Student: The target is the bacterial large ribosomal subunit protein bL21: MYAVVVTGGKQYKVTEGDVLFVEKLDAEVDAAIELDNVLAISKDNGEFVVGKPVVEGAKVTAKVLKQGKAKKVVVFKYKPKKHYRKKQGHRQPYTKIQIEKINA

The starting binder is a nanobody, numbered sequentially along its chain: EVQLLESGGGLVQPGGSLRLSCAASGRSISLMTLAWFRQAPGKERELVSEIIYSDKTKYADSVKGRFTISRDNSKNTLYLQMNSLKPEDTAVYYCNARRIRLSGTDDYWGQGTLVTVSS

Predicted complex (target, then binder):
């Protein structure tokens, strides 16, 4: 069984046990997260349910495993009125989640 | 939409006990992060206790050992058992539920219930 979900404008195919790295969520480790906008579900019996636009009654639940930061990203900005450049690096926050349950 | 309704507040003497209830309707709270907050007059709202999906709990240092957060998912209700109450526990207590989704977080608040600890 898998679900097709949309987040951040992208579609993801997920199954129970999958680990995803998503943009940081304000949630503690072991909190539950709902993956909203379930577009489709492929069931183990071969049935494929497609939403109009979402599958009503579908529920995809994940658990927070970790809060962290990705590799460093260098941000380069121009300041037109100042004739100088400011270079900053920072790491992108992320939340590591694991799919726990897909209910159709 | 989730509605939260607190009850169980009142006037109690120092050393007494109260049990707060927060009945939720509209949606199951079983996956939510649930909390009690309080706000004393002239102070900012502060976290008292929290319980998450896994039943892991947190407590403010000022209430540890005296307060116990719990829930009953079959009744869709959050509880706070408050023992050994002190005058500094006097506040309006608020129930909070957070539904955390990838697209955003829904925050739900009750209207509050007043707890007064006074001789």
């Amino acid at each position: 069984m898998y679900a097709v979900v949309v987040t951040g404008g992208k579609q993801y195919k997920v199954t129970e046990g999958d680990v995803l790295f998503v943009e940081k969520l304000d949630a503690e480790v072991d909190a539950a997260i709902e993956l909203d906008n379930v577009l489709a579900i492929s069931k183990d019996n071969g049935e494929f349910v497609v939403g109009k636009p979402v599958v009503e009654g579908a529920k995809v639940t994940a658990k927070v495993l970790k809060q962290g930061k990705a590799k460093k990203v260098v941000v380069f900005k121009y300041k037109p009125k100042k004739h100088y450049r400011k270079k900053q690096g920072h790491r992108q926050p992320y939340t590591k989640i694991q799919i726990e349950k897909i209910n159709a | 939409e989730v509605q939260l309704l607190e009850s169980g507040g009142g006037l109690v003497q120092p050393g007494g006990s109260l049990r707060l209830s927060c009945a939720a309707s509209g949606r199951s709270i079983s996956l939510m992060t649930l909390a009690w907050f309080r706000q004393a007059p002239g102070k900012e709202r502060e976290l008292v206790s929290e319980i998450i999906y896994s039943d892991k709990t947190k407590y403010a240092d000022s209430v540890k050992g005296r307060f116990t957060i719990s829930r009953d998912n079959s009744k869709n209700t959050l509880y706070l058992q408050m023992n050994s109450l002190k005058p500094e526990d006097t506040a309006v207590y608020y129930c909070n539920a957070r539904r955390i989704r990838l697209s955003g977080t829904d925050d739900y608040w009750g209207q509050g219930t007043l707890v007064t600890v006074s001789s």

Where do they meet?

Tutor: All structures and binding outcomes here are computed, not measured. The site combines strands with an acidic loop. The binder's CDR3 pairs backbones with target Glu34, CDR2 lies over target Asp30 to Ala32, and CDR1 reaches target Thr61.

Student: Is S54Q+L102V likely to hurt the interaction?

Tutor: No, it is predicted to help, and becomes the running best. In CDR2, Ser54 only grazes target Asp30, while the longer Gln54 hydrogen-bonds to target Lys63. In CDR3, Val102 trades target Val22 and Ile33 for Leu25, keeping the backbone pairing. Either substitution could be responsible.

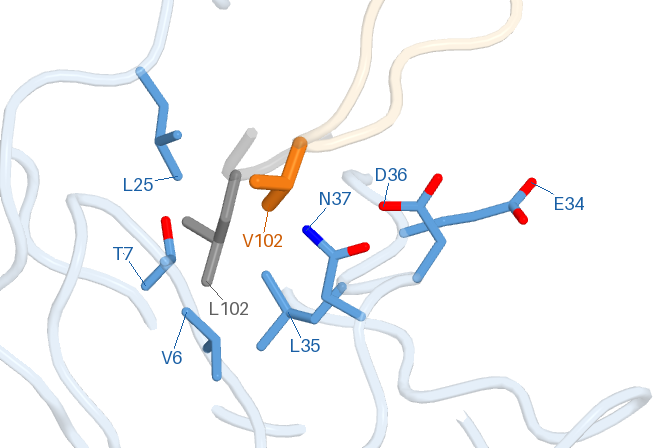
L102V near target Thr7, Leu25 and Leu35, with the old side chain gray, the new one orange and target residues blue. Here and below, any dashes link polar atoms that lie close in one sampled model; a bond that most other predictions lack is treated as absent in the text.

Student: Should I expect L31Y+I100G to boost binding?

Tutor: No, expect a steep decline, with no reliable pose. Binder Leu31 had rested on target Ala32 and Thr61, and binder Ile100 on target Ala27 and Ile33. Glycine removes that second contact and may loosen the paired backbone.

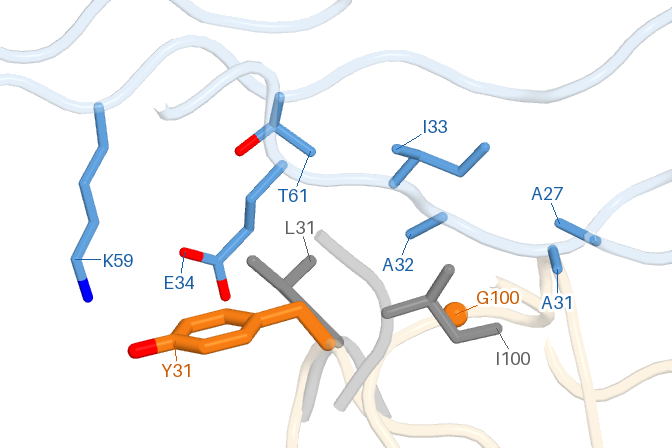
L31Y+I100G laid onto the earlier design's pose, near target Ala27, Ala32, Ile33 and Thr61.

Student: Is L31F+I52F an upgrade?

Tutor: Yes, a predicted upgrade, and the new running best. Both rings keep the old contacts and extend them: binder Phe31 adds target Lys101, and binder Phe52 adds target Ala31 to Glu28 and Asp30. Broader coverage may explain the gain.

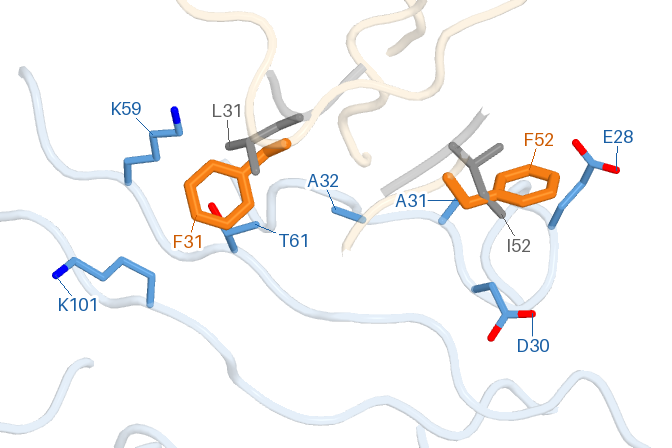
L31F+I52F near target Asp30, Ala31, Thr61 and Lys101.

Student: What is the verdict on Y53L+V102T+S103N: tighter, looser or the same?

Tutor: Looser, by prediction. Binder Tyr53 lies against target Ala32, Lys63 and Glu100, hydrogen-bonding to the last; leucine loses Glu100. Binder Thr102 exchanges target Ile33 for a hydrogen bond to the Asp36 backbone, and Asn103 keeps serine's bonds to Asp36. Losing the tyrosine is a plausible cost.

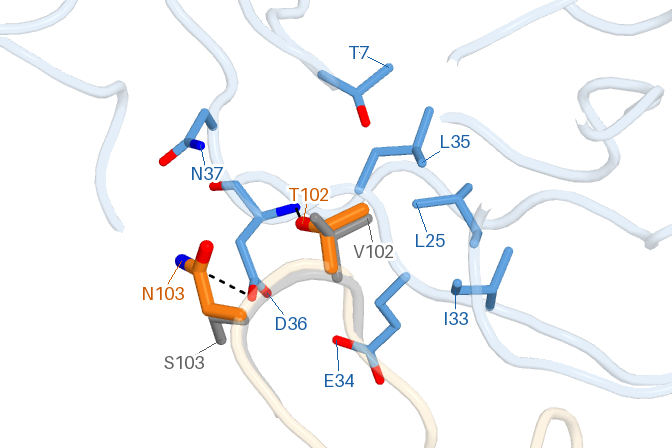
V102T+S103N near target Ile33, Leu35 and Asp36.

Student: Does Y53R+R101K make a better or worse binder?

Tutor: A much worse one, as modelled. Binder Arg53 forms a salt bridge with target Glu100 but leaves Lys63, perhaps repelled by its charge. Binder Lys101, though still positive, lacks arginine's salt bridge to target Asp36.

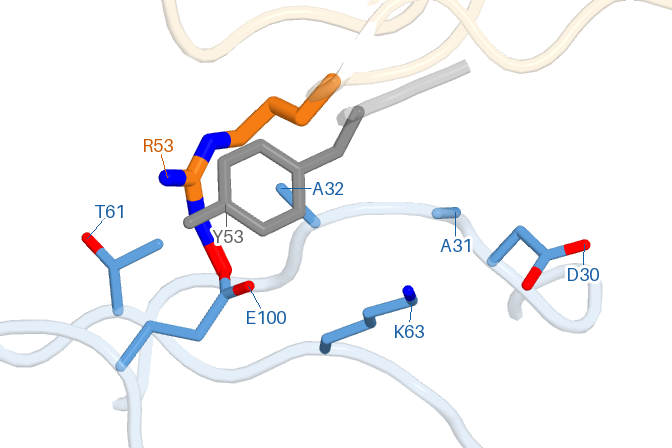
Y53R near target Ala32, Lys63 and Glu100.

Student: Tighter or looser after I100Y+R101N?

Tutor: Looser is the prediction. Binder Tyr100 spreads beyond target Ile33 onto Asp26, Ala27 and Ala31. But short, neutral Asn101 hardly reaches the target, losing the Asp36 salt bridge, and binder Lys58 loses its own with target Glu28. Those losses may outweigh the added packing.

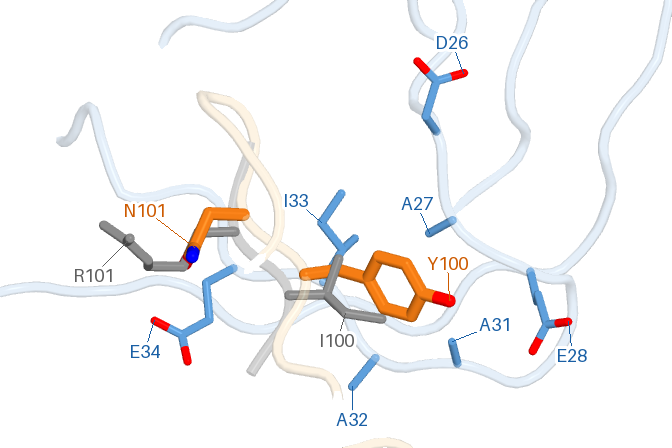
I100Y+R101N near target Asp26, Ala27, Ile33 and Glu34.

Student: Is F52D+R101I likely to weaken the interaction?

Tutor: Yes, the predicted damage is large. Binder Asp52 gives up the ring's packing and brings a negative charge near target Asp30. Binder Ile101 touches target Glu34 and Asp36 but cannot form a salt bridge. Both seem ill suited to acidic neighbors.

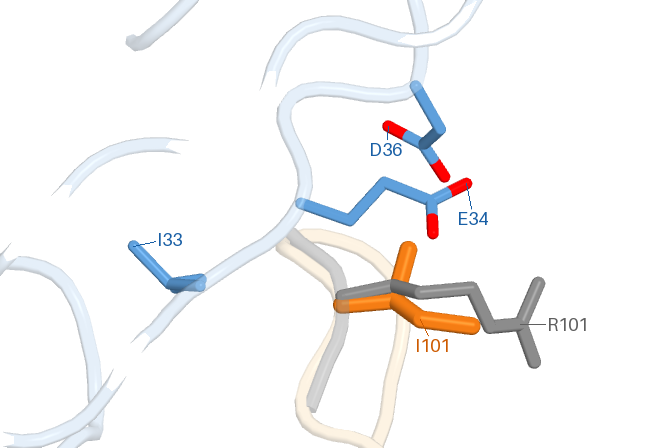
R101I near target Ile33, Glu34 and Asp36.

Student: Should I expect a boost from F31L+Y53K?

Tutor: No, expect a sharp drop. Binder Leu31 only brushes the surface phenylalanine covered. Binder Lys53, like arginine, pairs with target Glu100 but abandons Lys63, suggesting that a salt bridge cannot replace the ring.

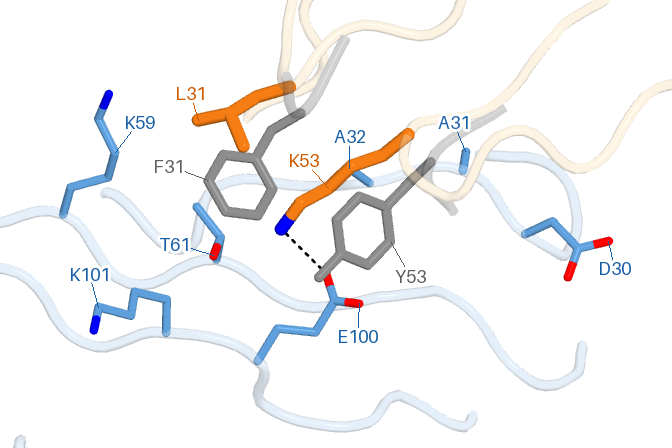
F31L+Y53K near target Ala32, Thr61 and Glu100.

Student: Would Y53I+I100M be an upgrade?

Tutor: No, a predicted downgrade. Binder Ile53 keeps tyrosine's packing partners but cannot hydrogen-bond to target Glu100. Binder Met100 adds target Ala27 and Ala31, while neighboring Arg101 loses its Asp36 salt bridge. The missing polar contacts may be the cost.

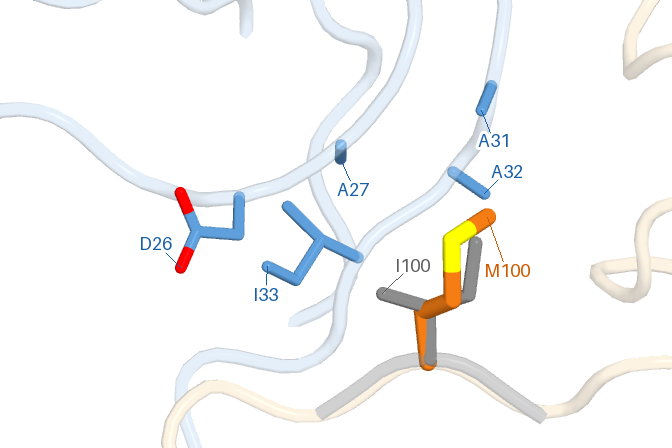
I100M near target Ala27, Ala31 and Ile33.

Student: And the verdict on E50K+I100D?

Tutor: About the same predicted binding, so the running best stays. In CDR2, Lys50 turns a like-charge encounter with target Glu28 into a salt bridge. Binder Asp100 keeps the backbone pairing and target Ile33 contact, but sits by the acidic loop. The effects may cancel, or both may be small.

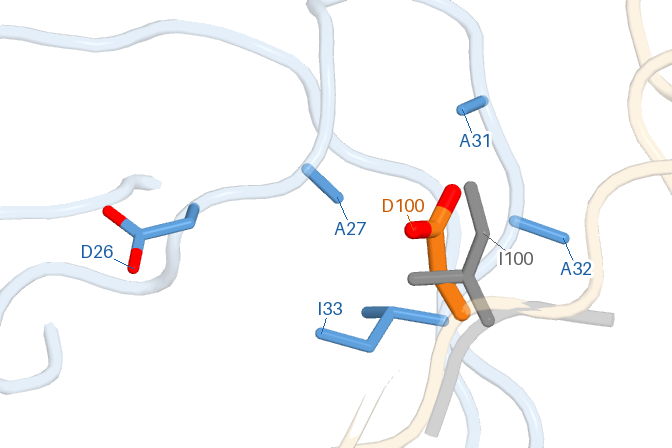
I100D near target Asp26, Ala27 and Ile33.

Student: Better or worse with F31Y+V102E?

Tutor: Neither; it is computed to be comparable. Binder Tyr31 keeps target Ala32 and Thr61 but loses Lys101. Binder Glu102 leaves target Ile33, keeps Leu25 and Leu35, and hydrogen-bonds to Thr7. Tyr31 being tolerated here points toward Gly100 as the earlier problem, although the background differs.

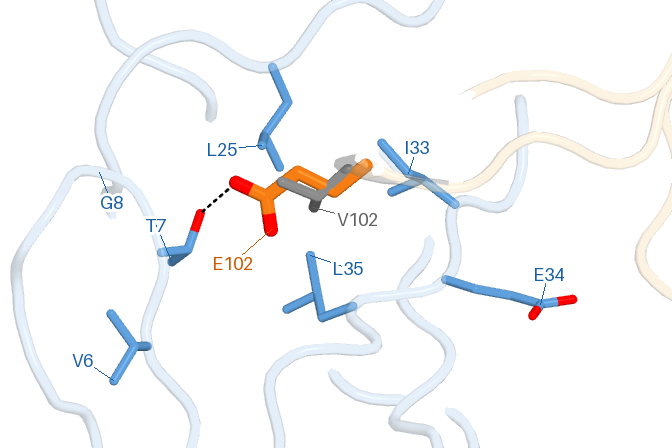
V102E near target Thr7, Leu25 and Leu35.

Student: Is binding tighter or looser after Q54L+R99K+S103T?

Tutor: Looser, in the model. Binder Leu54 gains contact with target Asp30 but forfeits glutamine's hydrogen bonds to target Lys63 and Glu100. Binder Lys99 keeps the salt bridge to target Glu34 but nears the positive Lys59. Binder Thr103 loses serine's backbone bond with target Asp36. Any of these could contribute.

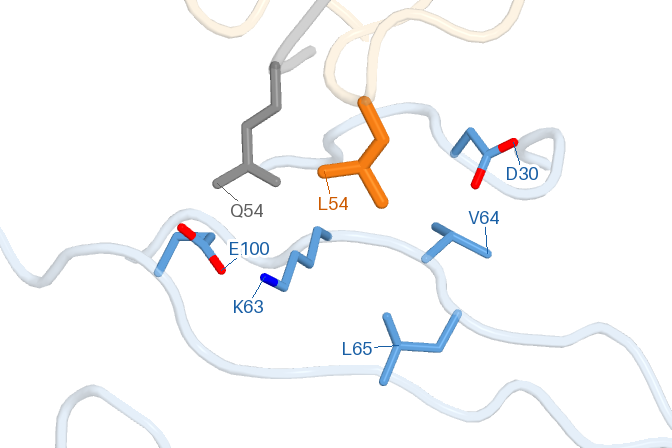
Q54L near target Asp30, Lys63 and Glu100.

Student: Is Y53N+K58A+R99I likely to hurt?

Tutor: Yes, severely, and the prediction finds no dependable pose. The binder gives up the Tyr53 ring and the salt bridges from Lys58 to target Glu28 and Arg99 to target Glu34. Their separate costs are unknown.

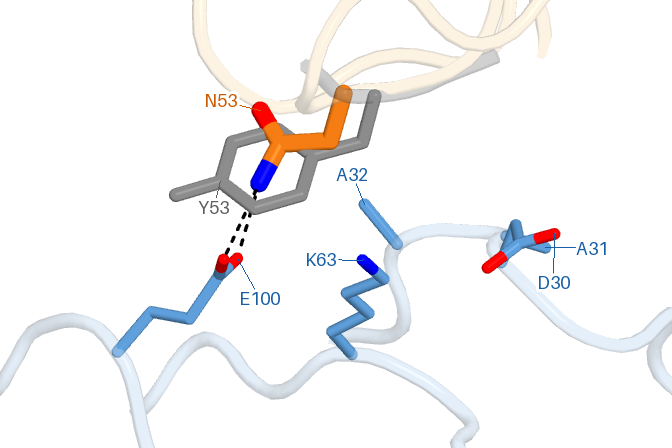
Y53N near target Ala32, Lys63 and Glu100.

Student: Should F31W+F52D boost binding?

Tutor: No, expect a large decline. Binder Trp31 keeps phenylalanine's contacts and adds target Glu100, but binder Asp52 again only skims target Asp30. Both Asp52 variants fare badly, making it the likelier cause.

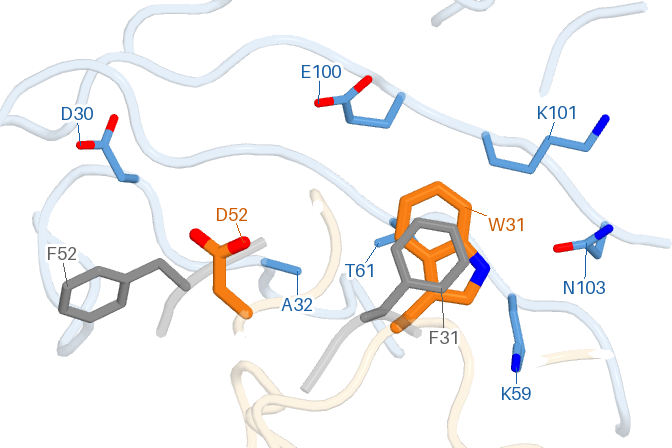
F31W+F52D near target Asp30, Ala32, Thr61 and Lys101.

Student: Is F31V+Y53H an upgrade?

Tutor: No, a predicted sidegrade. Binder Val31 makes little contact, so a large residue there seems dispensable. Binder His53 retains tyrosine's packing and its hydrogen bond to target Glu100, suggesting that a hydrogen-bonding ring is what suits this spot.

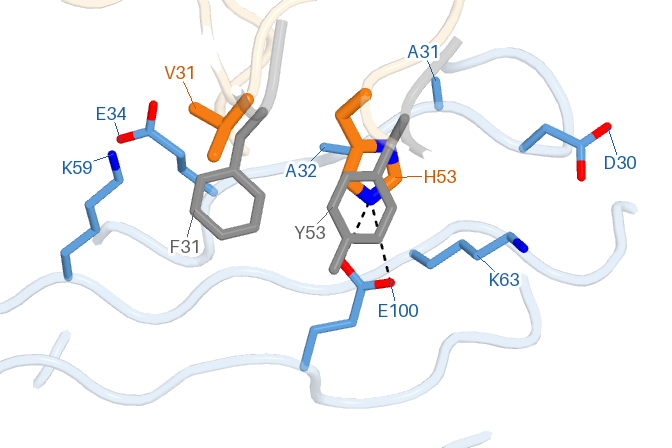
F31V+Y53H near target Ala32, Lys63 and Glu100.

Student: What is the verdict on F31L+D55G+I100Y?

Tutor: Tighter by prediction, and it becomes the running best. Binder Leu31 keeps target Ala32 and Thr61 but drops Lys101. Binder Tyr100 again adds target Asp26, Ala27 and Ala31, now with a hydrogen bond to Glu28 and with its neighbor Arg101 intact. CDR2 position 55 has no steady contact before or after, so contacts cannot explain any part glycine plays.

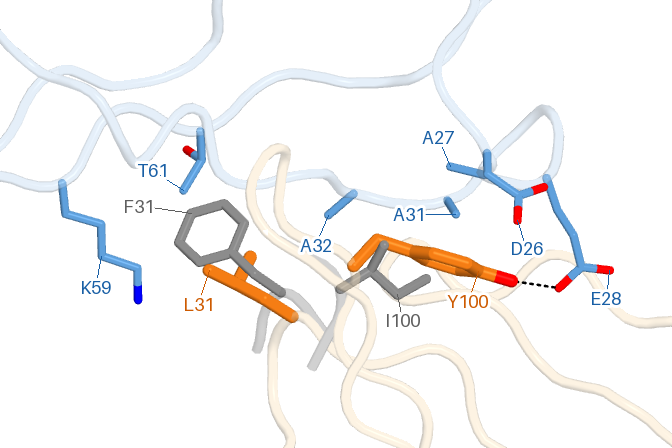
F31L+I100Y near target Asp26, Ala27, Glu28 and Thr61.

Student: Which design is best overall?

Tutor: The one from that step, predicted to be far better than the start, with a confidently modelled interface. It carries I52F, S54Q, D55G, I100Y and L102V: EVQLLESGGGLVQPGGSLRLSCAASGRSISLMTLAWFRQAPGKERELVSEIFYQGKTKYADSVKGRFTISRDNSKNTLYLQMNSLKPEDTAVYYCNARRYRVSGTDDYWGQGTLVTVSS

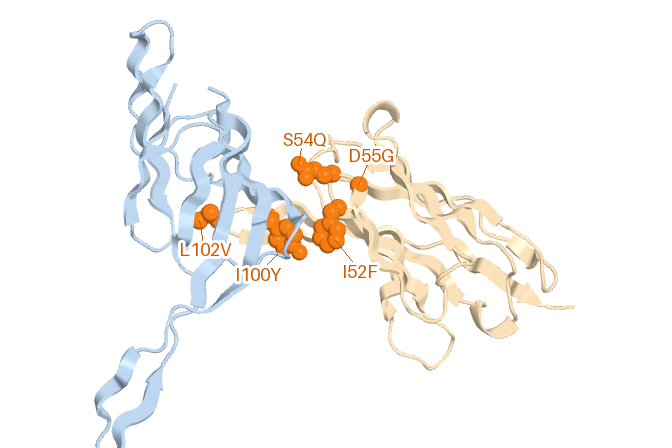
The whole final complex, with the target pale blue, the binder pale orange and side chains that differ from the start as orange spheres.

Student: What does this target want from a binder?

Tutor: Substitutions always come in groups here, so single positions are inferences. In CDR3, the predictions favor backbone pairing with target Glu34 through binder positions 100 and 102. They favor tyrosine at 100 to cover the acidic loop, valine at 102 against target Leu25 and Leu35, and Arg99, Arg101 and Ser103 to engage target Glu34 and Asp36.

In CDR2, they favor phenylalanine at 52 over target Glu28 to Ala31, tyrosine or histidine at 53, and glutamine at 54 to hydrogen-bond with target Lys63 and Glu100, with Lys56 retained opposite target Asp30. Binder position 31 tolerates several sizes.

The predictions argue against aspartate at binder position 52, positive or aliphatic side chains at 53, glycine at 100, and replacing Arg101.